Nanobody variants against a Pseudanabaena STAS/SEC14 domain-containing protein

The target is a STAS/SEC14 domain-containing protein from Pseudanabaena.

Target sequence: MITIDESNYPIVSVHFENSSTLADTEKYLAHFDKWLSFNQKFGLILDQSTSQNQEDQVKSDPEEIEAVHRLTVEWAKQNKDRITQFCLGMAIVYDGDDLEKRKKAAPKTIAGIFGCLGQVFTSQGEAEQWLLSLQA

Starting nanobody, numbered sequentially rather than by an antibody scheme: EVQLLESGGGEVQPGGSLRLSCAASGFTFSSSSMSWYRQAPGKQREWVSVINSEGITMYAESVKGRFTISRDNAKNTLYLQMSSLRAEDTAVYYCAKNQNSRRRLIFYWGQGTLVTVKP

This is the structural model for those sequences.
């Protein structure tokens, strides 16, 4: 399940409360397309923190996880020029056990797939401050 | 060069309506995304609505269903139709244009027009 928070536009957030389904991913990408269509800069926070309902934690279907990844990568490739032009950065909020690995990998992965700046933070506030710093 | 001039503010009763206008010059209005922001006394400026050149709109949750953003490209004018006004809508309202410079979210701003919703 994901939640879209546009209340702080032009900084927008996507909150991942559990493993994303294909339908959730389609919802996320539809909003991403909408934000790109305004032809102005915006910042994106992807909150992937692990404070979720454990009983409903269903990254249970490897085929769905792979389909979600494939859909995201293919969509991003087709939209990479728009993303580079209008998305200032993608800030991931993450506090899992492999944080240092994510911090090292995410900037390169995000730049390669989406074509914009990427960074990992452990809190929403740090992510927001980073995105605000890019507009100065 | 870029000039934005808001008008149409005033005092209104709760539940009332107002229409704000923003006269724009110094840029190609028809190809630009345009926004409304507002600033209540003692608070930070907050986003209200945006419209792109093709007429696609987005609204802050607090104003959805009550406010309508629109544009008239022939008159280089942006509008905000406000209805069902509430005390919390009291603010100076600003017209804004995105500055299409790299790594910037900065907008060009008008001088603002005051909307007061009185009890």
């Amino acid at each position: 399940m994901i939640t879209i928070d546009e209340s702080n536009y032009p900084i927008v957030s996507v909150h991942f409360e559990n493993s994303s389904t294909l339908a959730d991913t389609e919802k996320y990408l539809a909003h991403f397309d909408k934000w790109l269509s305004f032809n102005q800069k915006f910042g994106l926070i992807l909150d992937q923190s692990t404070s979720q309902n454990q009983e409903d934690q269903v990254k249970s279907d490897p085929e769905e996880i792979e389909a979600v990844h494939r859909l995201t990568v293919e969509w991003a490739k087709q939209n990479k020029d728009r993303i580079t032009q209008f998305c200032l950065g993608m800030a991931i909020v993450y506090d899992g056990d492999d944080l240092e690995k994510r911090k090292k990998a995410a900037p390169k992965t995000i730049a390669g797939i989406f074509g914009c700046l990427g960074q990992v933070f452990t809190s929403q506030g740090e992510a927001e401050q980073w995105l605000l710093s890019l507009q100065a | 060069e870029v000039q934005l001039l808001e008008s149409g503010g005033g005092e209104v009763q709760p539940g009332g309506s107002l229409r704000l206008s923003c006269a724009a010059s110094g840029f190609t209005f028809s190809s630009s995304s345009m926004s409304w922001y507002r600033q209540a006394p003692g608070k930070q400026r907050e986003w209200v609505s945006v419209i792109n050149s093709e007429g696609i709109t987005m609204y802050a949750e607090s104003v959805k269903g009550r406010f309508t953003i629109s544009r008239d490209n022939a008159k280089n004018t942006l509008y905000l139709q406000m209805s069902s006004l509430r005390a919390e809508d009291t603010a100076v309202y600003y017209c804004a244009k995105n500055q299409n410079s790299r790594r910037r979210l900065i907008f060009y701003w008008g001088q603002g027009t005051l909307v007061t919703v009185k009890p």

All structures and binding effects described here are computational predictions, not experimental measurements.

Trial 1. Together, M58Y in CDR2 and N100Q in CDR3 are expected to reduce affinity relative to the starting design. Binder Met58 lies against the target's Glu6, Tyr9, Lys34, Trp35 and Phe38, while binder Asn100 only grazes target Asn39. A rigid tyrosine may fit that aromatic-rich patch less easily than a flexible methionine, but the variant cannot be placed reliably, and either change could be responsible.

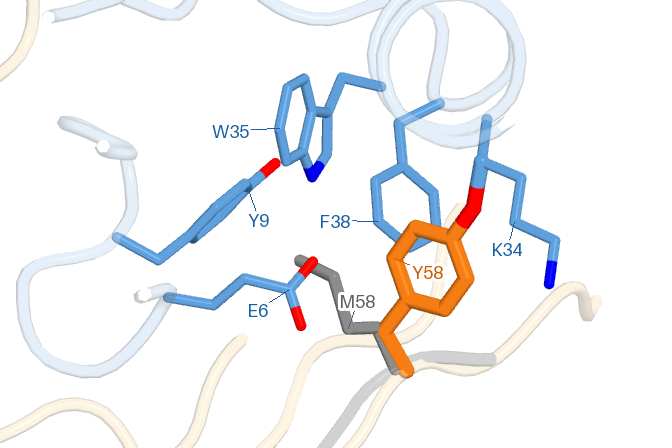
M58Y, with the old side chain in gray, the new one in orange, and target Glu6, Tyr9, Lys34, Trp35 and Phe38 in blue. Dashes in these pictures mark polar contacts in a single prediction; only those that persist from model to model count as bonds in the text.

Trial 2. S35E, a single change in CDR1, is expected to reduce affinity. Binder Ser35 makes no consistent contact with the target, and the variant's binding geometry is uncertain. The cost presumably comes from what glutamate adds: a longer, charged side chain that may be hard to accommodate close to the interface.

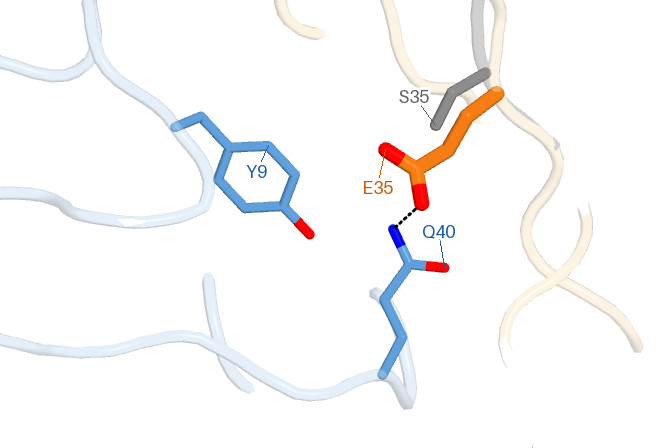
S35E, shown with target Tyr9 and Gln40.

Trial 3. With N52Y in CDR2 and I106N in CDR3, the expectation is reduced affinity. Binder Asn52 hydrogen-bonds to the backbone of target Ser37 and rests on target Phe38, whereas binder Ile106 just brushes target Gln135. Tyrosine is probably too long to reproduce that hydrogen bond, although there is no dependable model of the new complex to check.

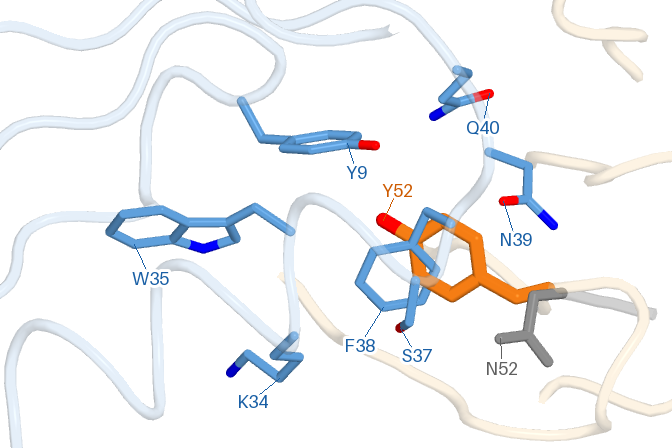
N52Y, overlaid on the earlier design's pose, with target residues including Ser37, Phe38 and Asn39.

Trial 4. The CDR2 pair N52L and M58D is expected to reduce affinity sharply. Leucine has no polar group to offer the backbone of target Ser37, and aspartate puts a charge where methionine lies against target Tyr9, Trp35 and Phe38. Either could be costly, and no convincing binding mode emerges.

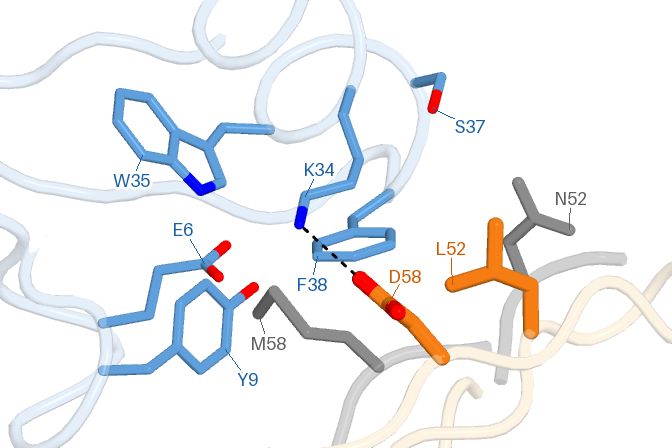
M58D and N52L among target Glu6, Tyr9, Lys34, Trp35, Ser37 and Phe38.

Trial 5. Combining S33N in CDR1 with G55D in CDR2 is expected to reduce affinity. Binder Ser33 hydrogen-bonds to the backbone of target Phe38, while binder Gly55 has no lasting target contact. Asparagine may be too large for that close approach, or losing glycine may strain CDR2. The variant's placement is too uncertain to say.

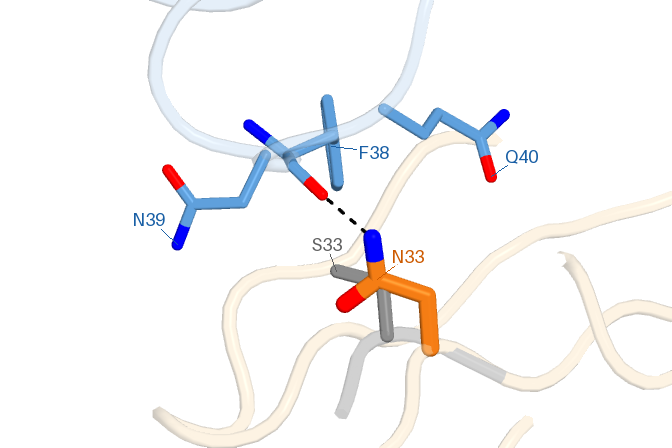
S33N beside target Phe38, Asn39 and Gln40.

Trial 6. N98P and I106S, both in CDR3, are expected to enhance affinity greatly, and both are carried forward in the best design so far. Proline lies against target Gln40 as asparagine does, and serine gives up the marginal contact with target Gln135. The gains appear elsewhere: binder Ser33 now rests on target Phe38, binder Asn52 makes a new hydrogen bond with target Ser37, and binder Asn100 makes one with the backbone of target Asn39. Binder Leu105 meanwhile leaves target Leu88. Proline may hold the loop in a shape that seats better, but its effect cannot be separated from the serine's.

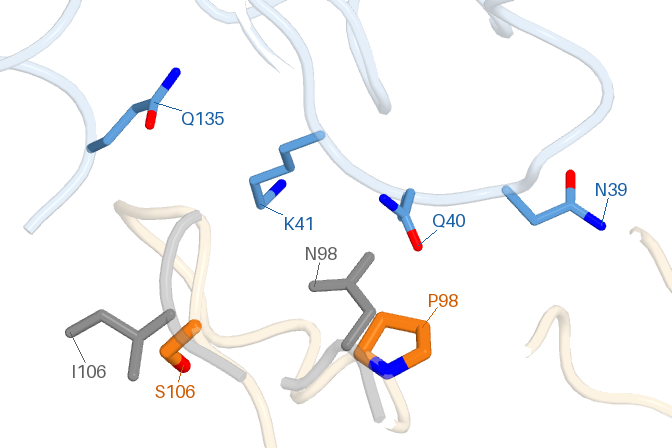
N98P and I106S with target Asn39, Gln40, Lys41 and Gln135.

Trial 7. Against this new best design, S33V with M58T is expected to reduce affinity substantially. Valine lacks the hydroxyl that binder Ser33 offers the backbone of target Phe38. Threonine is shorter and more polar than methionine, so it probably covers less of the patch around target Tyr9. Both explanations are inferences from the old contacts, since the new ones cannot be assigned.

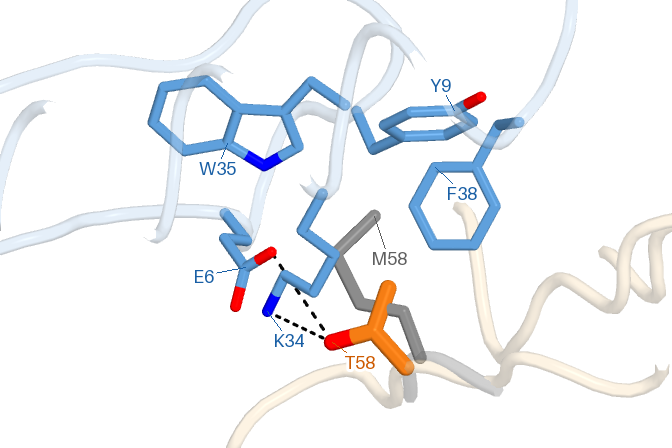
M58T with target Glu6, Tyr9, Lys34, Trp35 and Phe38.

Trial 8. For I56G and M58N in CDR2, a large reduction in affinity is expected. Binder Ile56 only skims target Phe38 at this stage, while binder Met58 sits against that ring and its neighbours. The variant finds no well-defined position on the target, plausibly because the pair strips nonpolar surface from the part of CDR2 that faces these aromatics.

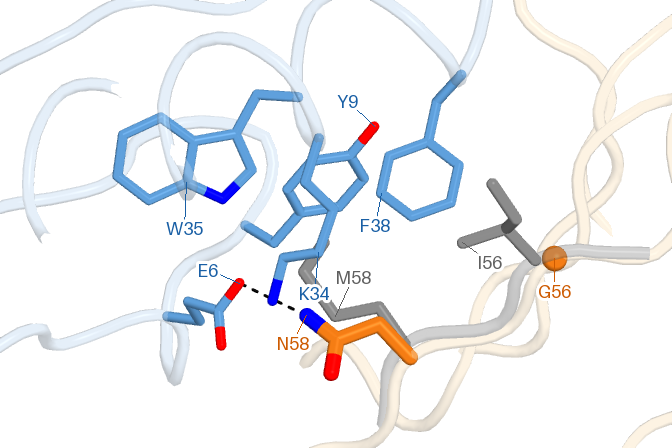
M58N and I56G with target Glu6, Tyr9, Lys34, Trp35 and Phe38.

Trial 9. The CDR3 changes P98Y and F107L are expected to reduce affinity markedly. Binder Pro98 and Phe107 both lie against target Gln40. Tyrosine keeps that contact, but leucine hardly reaches it, and the hydrogen bond from binder Asn100 to the backbone of target Asn39 disappears. This would fit a loop that depends on proline for its shape, on a broad ring at 107 to cover the glutamine, or on both.

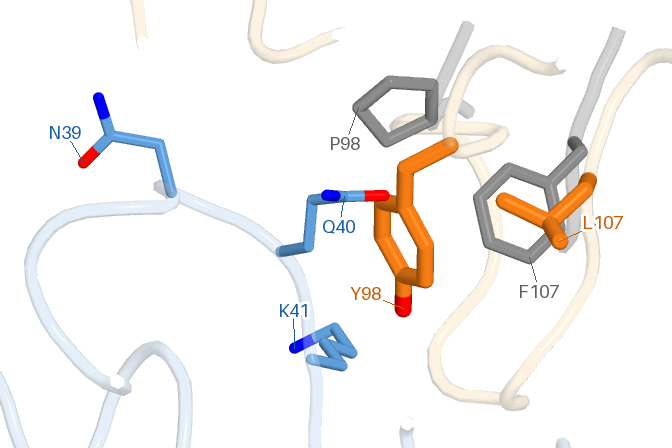
P98Y and F107L beside target Asn39, Gln40 and Lys41.

Trial 10. Pairing N52W in CDR2 with R103M in CDR3 is expected to reduce affinity strongly. Tryptophan puts a bulky ring where the compact binder Asn52 hydrogen-bonds to target Ser37 and touches target Phe38. Binder Arg103 makes only glancing contact with target Leu88, so position 52 is the likelier cause, but the changes are not separated and the modelled complex is unreliable.

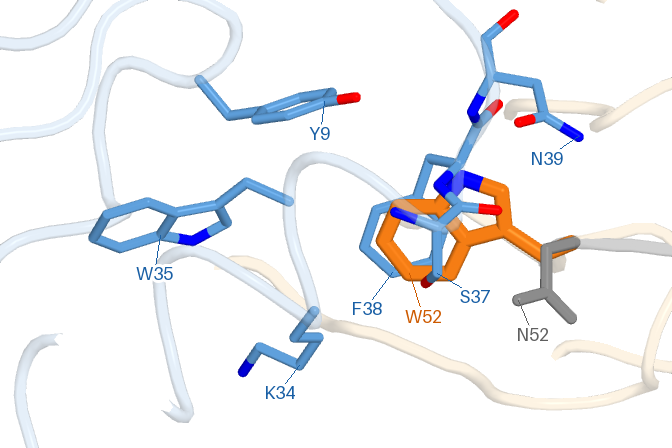
N52W, overlaid on the earlier design's pose, with target Tyr9, Lys34, Trp35, Ser37, Phe38 and Asn39.

Trial 11. S33T in CDR1 and S101G in CDR3 are expected to leave affinity essentially unchanged, and neither is kept. Threonine retains a hydroxyl and preserves both the packing against target Phe38 and the hydrogen bond to its backbone, which probably explains the tolerance. Glycine drops a faint contact with target Lys41, and binder Leu105 trades target Gln135 for Gln40.

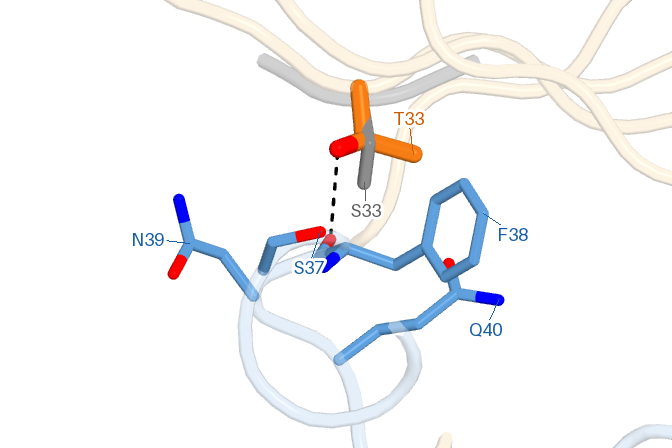
S33T with target Ser37, Phe38, Asn39 and Gln40.

Trial 12. S33N together with I56T is expected to reduce affinity considerably. Binder Asn33 keeps serine's interactions with target Phe38 and adds a hydrogen bond to target Gln40, while binder Thr56 grazes target Phe38 much as isoleucine does. The contacts do not explain the loss, and they show that an extra hydrogen bond need not mean a better design.

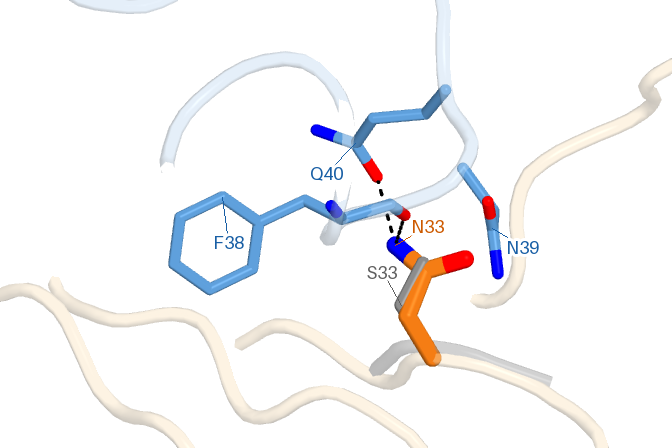
S33N with target Phe38, Asn39 and Gln40.

Trial 13. On its own, S101D in CDR3 is expected to enhance affinity, and it joins the best design so far. Binder Ser101 brushes target Lys41, whereas aspartate has no persistent target contact, and binder Leu105 loses its contact with target Gln135. No direct interaction accounts for the gain. Longer-range attraction to the lysine or an effect on loop shape is possible.

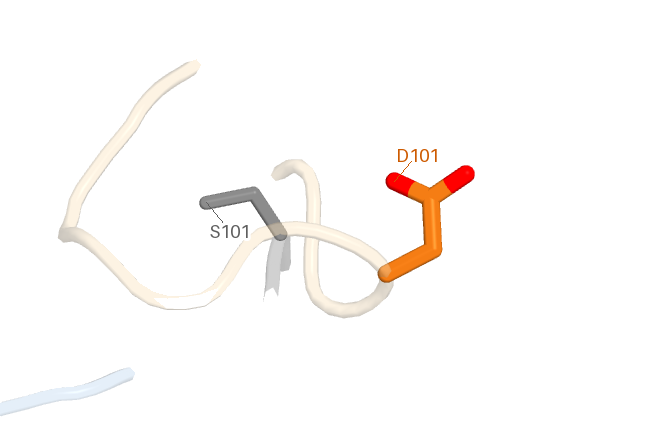
S101D, with no target residue close enough to be drawn.

Trial 14. With N52I and I56L in CDR2, affinity is expected to fall steeply. In the best design so far, binder Asn52 still engages target Ser37 and Phe38, and binder Ile56 now leans on target Lys34. The variant has no trustworthy placement, but an isoleucine side chain cannot make asparagine's hydrogen bond. That seems a greater disturbance than the altered branching at 56, though both may contribute.

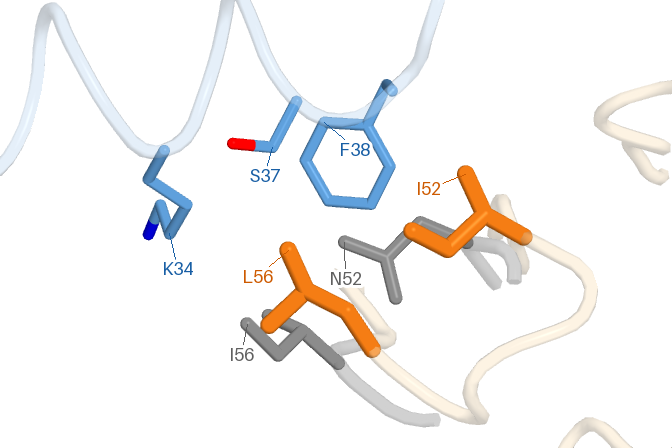
N52I and I56L with target Lys34, Ser37 and Phe38.

Trial 15. M58I in CDR2 and Q99N in CDR3 are expected to enhance affinity substantially, and both pass into the best design so far. Binder Ile58 no longer reaches target Trp35 but keeps target Glu6, Tyr9, Lys34 and Phe38. Binder Val50 gains packing against target Tyr9, and binder Ser33 gains a hydrogen bond to target Gln40. A compact, less flexible hydrophobic side chain may let this face settle more snugly. Neither residue at binder position 99 makes a consistent target contact, but an indirect contribution through CDR3 remains possible.

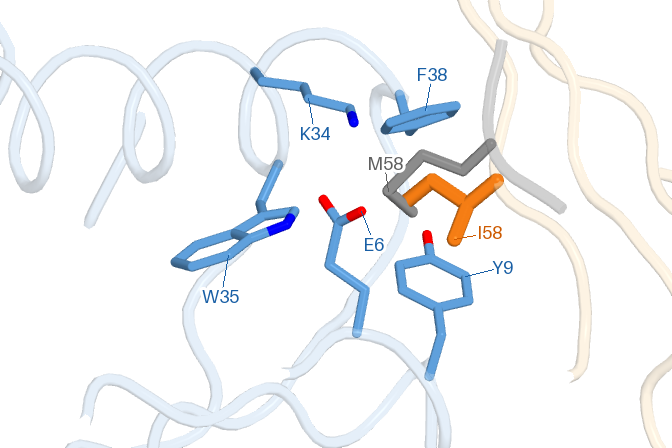
M58I with target Glu6, Tyr9, Lys34, Trp35 and Phe38.

Trial 16. T57I in CDR2 is expected to have little effect on affinity and is not retained. Threonine and isoleucine alike only skim target Lys34 and Phe38, so the added nonpolar surface apparently has little to bury itself against.

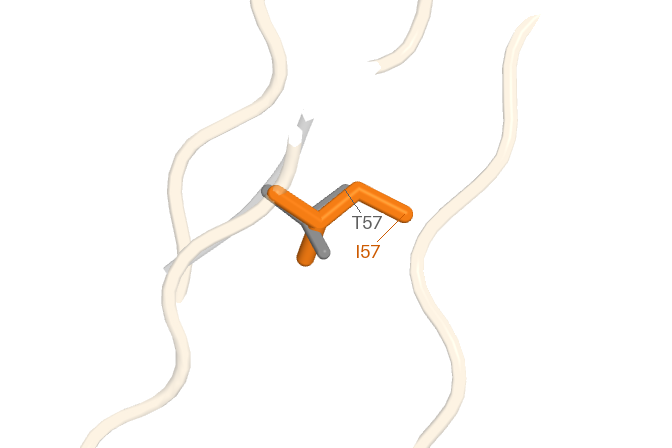
T57I, with no target residue near enough to be drawn.

Trial 17. Introducing I58Y and P98K is expected to reduce affinity greatly. Tyrosine may crowd the patch of target Glu6, Tyr9, Lys34 and Phe38 that isoleucine covers. Lysine removes proline's backbone constraint and puts a long, charged side chain at the position facing target Gln40. The predicted binding mode is too doubtful to show which matters more.

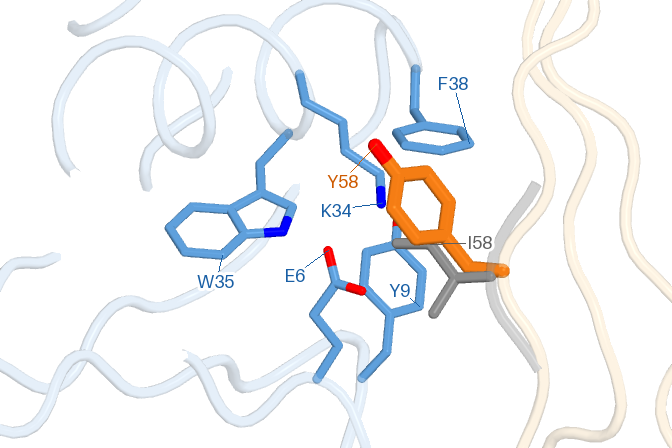
I58Y, overlaid on the earlier design's pose, with target Glu6, Tyr9, Lys34, Trp35 and Phe38.

Trial 18. From the CDR1 changes S33V and S35T, a large drop in affinity is expected. Binder Val33 still rests on target Phe38 but loses the hydrogen bonds to that residue's backbone and to target Gln40. Binder Ile56 also comes away from target Lys34. Threonine at 35 grazes target Gln40 just as serine does, so the missing hydroxyl at 33 is the more likely cause, though it is not tested alone.

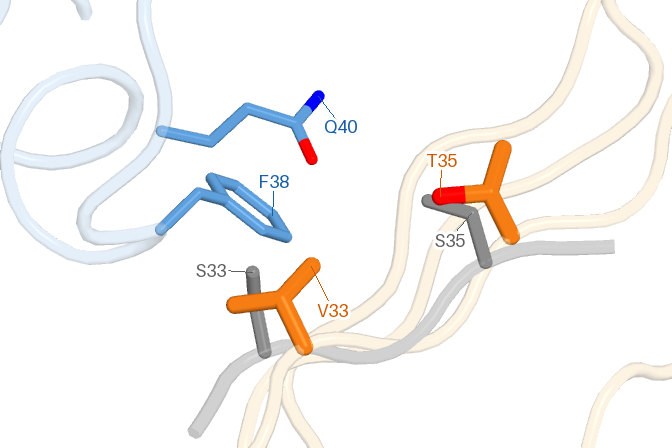
S33V and S35T with target Phe38 and Gln40.

The best design overall is the one from trial 15. It carries M58I, N98P, Q99N, S101D and I106S, which together are expected to enhance affinity greatly over the start, and its interface is predicted with confidence.

Final sequence: EVQLLESGGGEVQPGGSLRLSCAASGFTFSSSSMSWYRQAPGKQREWVSVINSEGITIYAESVKGRFTISRDNAKNTLYLQMSSLRAEDTAVYYCAKPNNDRRRLSFYWGQGTLVTVKP

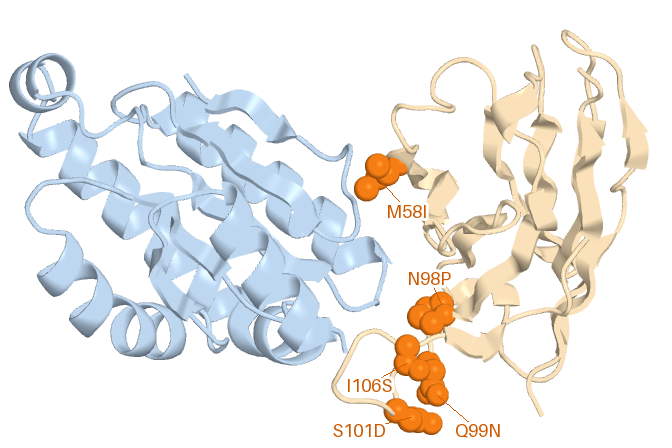
The whole final complex, with the target in pale blue, the binder in pale orange and the side chains that differ from the start as orange spheres.

The predictions favor a binder that covers target Tyr9 and Phe38 with nonpolar side chains and hydrogen-bonds along the target stretch from Ser37 to Lys41. The binder's framework Trp47 and CDR2 Val50 and Ile58 supply the cover, with binder Ile56 against target Lys34. A medium-sized hydrophobic residue is preferred at binder position 58. The polar contacts appear to need compact side chains: a small hydroxyl at 33 for the backbone of target Phe38, and asparagine at 52 for target Ser37.

In CDR3, the favored arrangement has binder Pro98 and Phe107 against target Gln40, binder Asn100 bonded to the backbone of target Asn39, and the backbone of binder Arg103 bonded to target Lys41. Binder Arg104 covers target Gln135 and Ala136, and binder Leu105 meets target Pro10, Lys41 and, once again, Gln135. Aspartate is preferred to serine at binder position 101 despite having no steady partner.

The predictions argue against bulky or purely hydrophobic residues at binder position 52, tyrosine or short polar residues at 58, valine or asparagine at 33, glutamate at 35, and large replacements for Pro98. Apart from the glutamate, these cautions come from paired changes, so they describe recurring patterns and not isolated effects.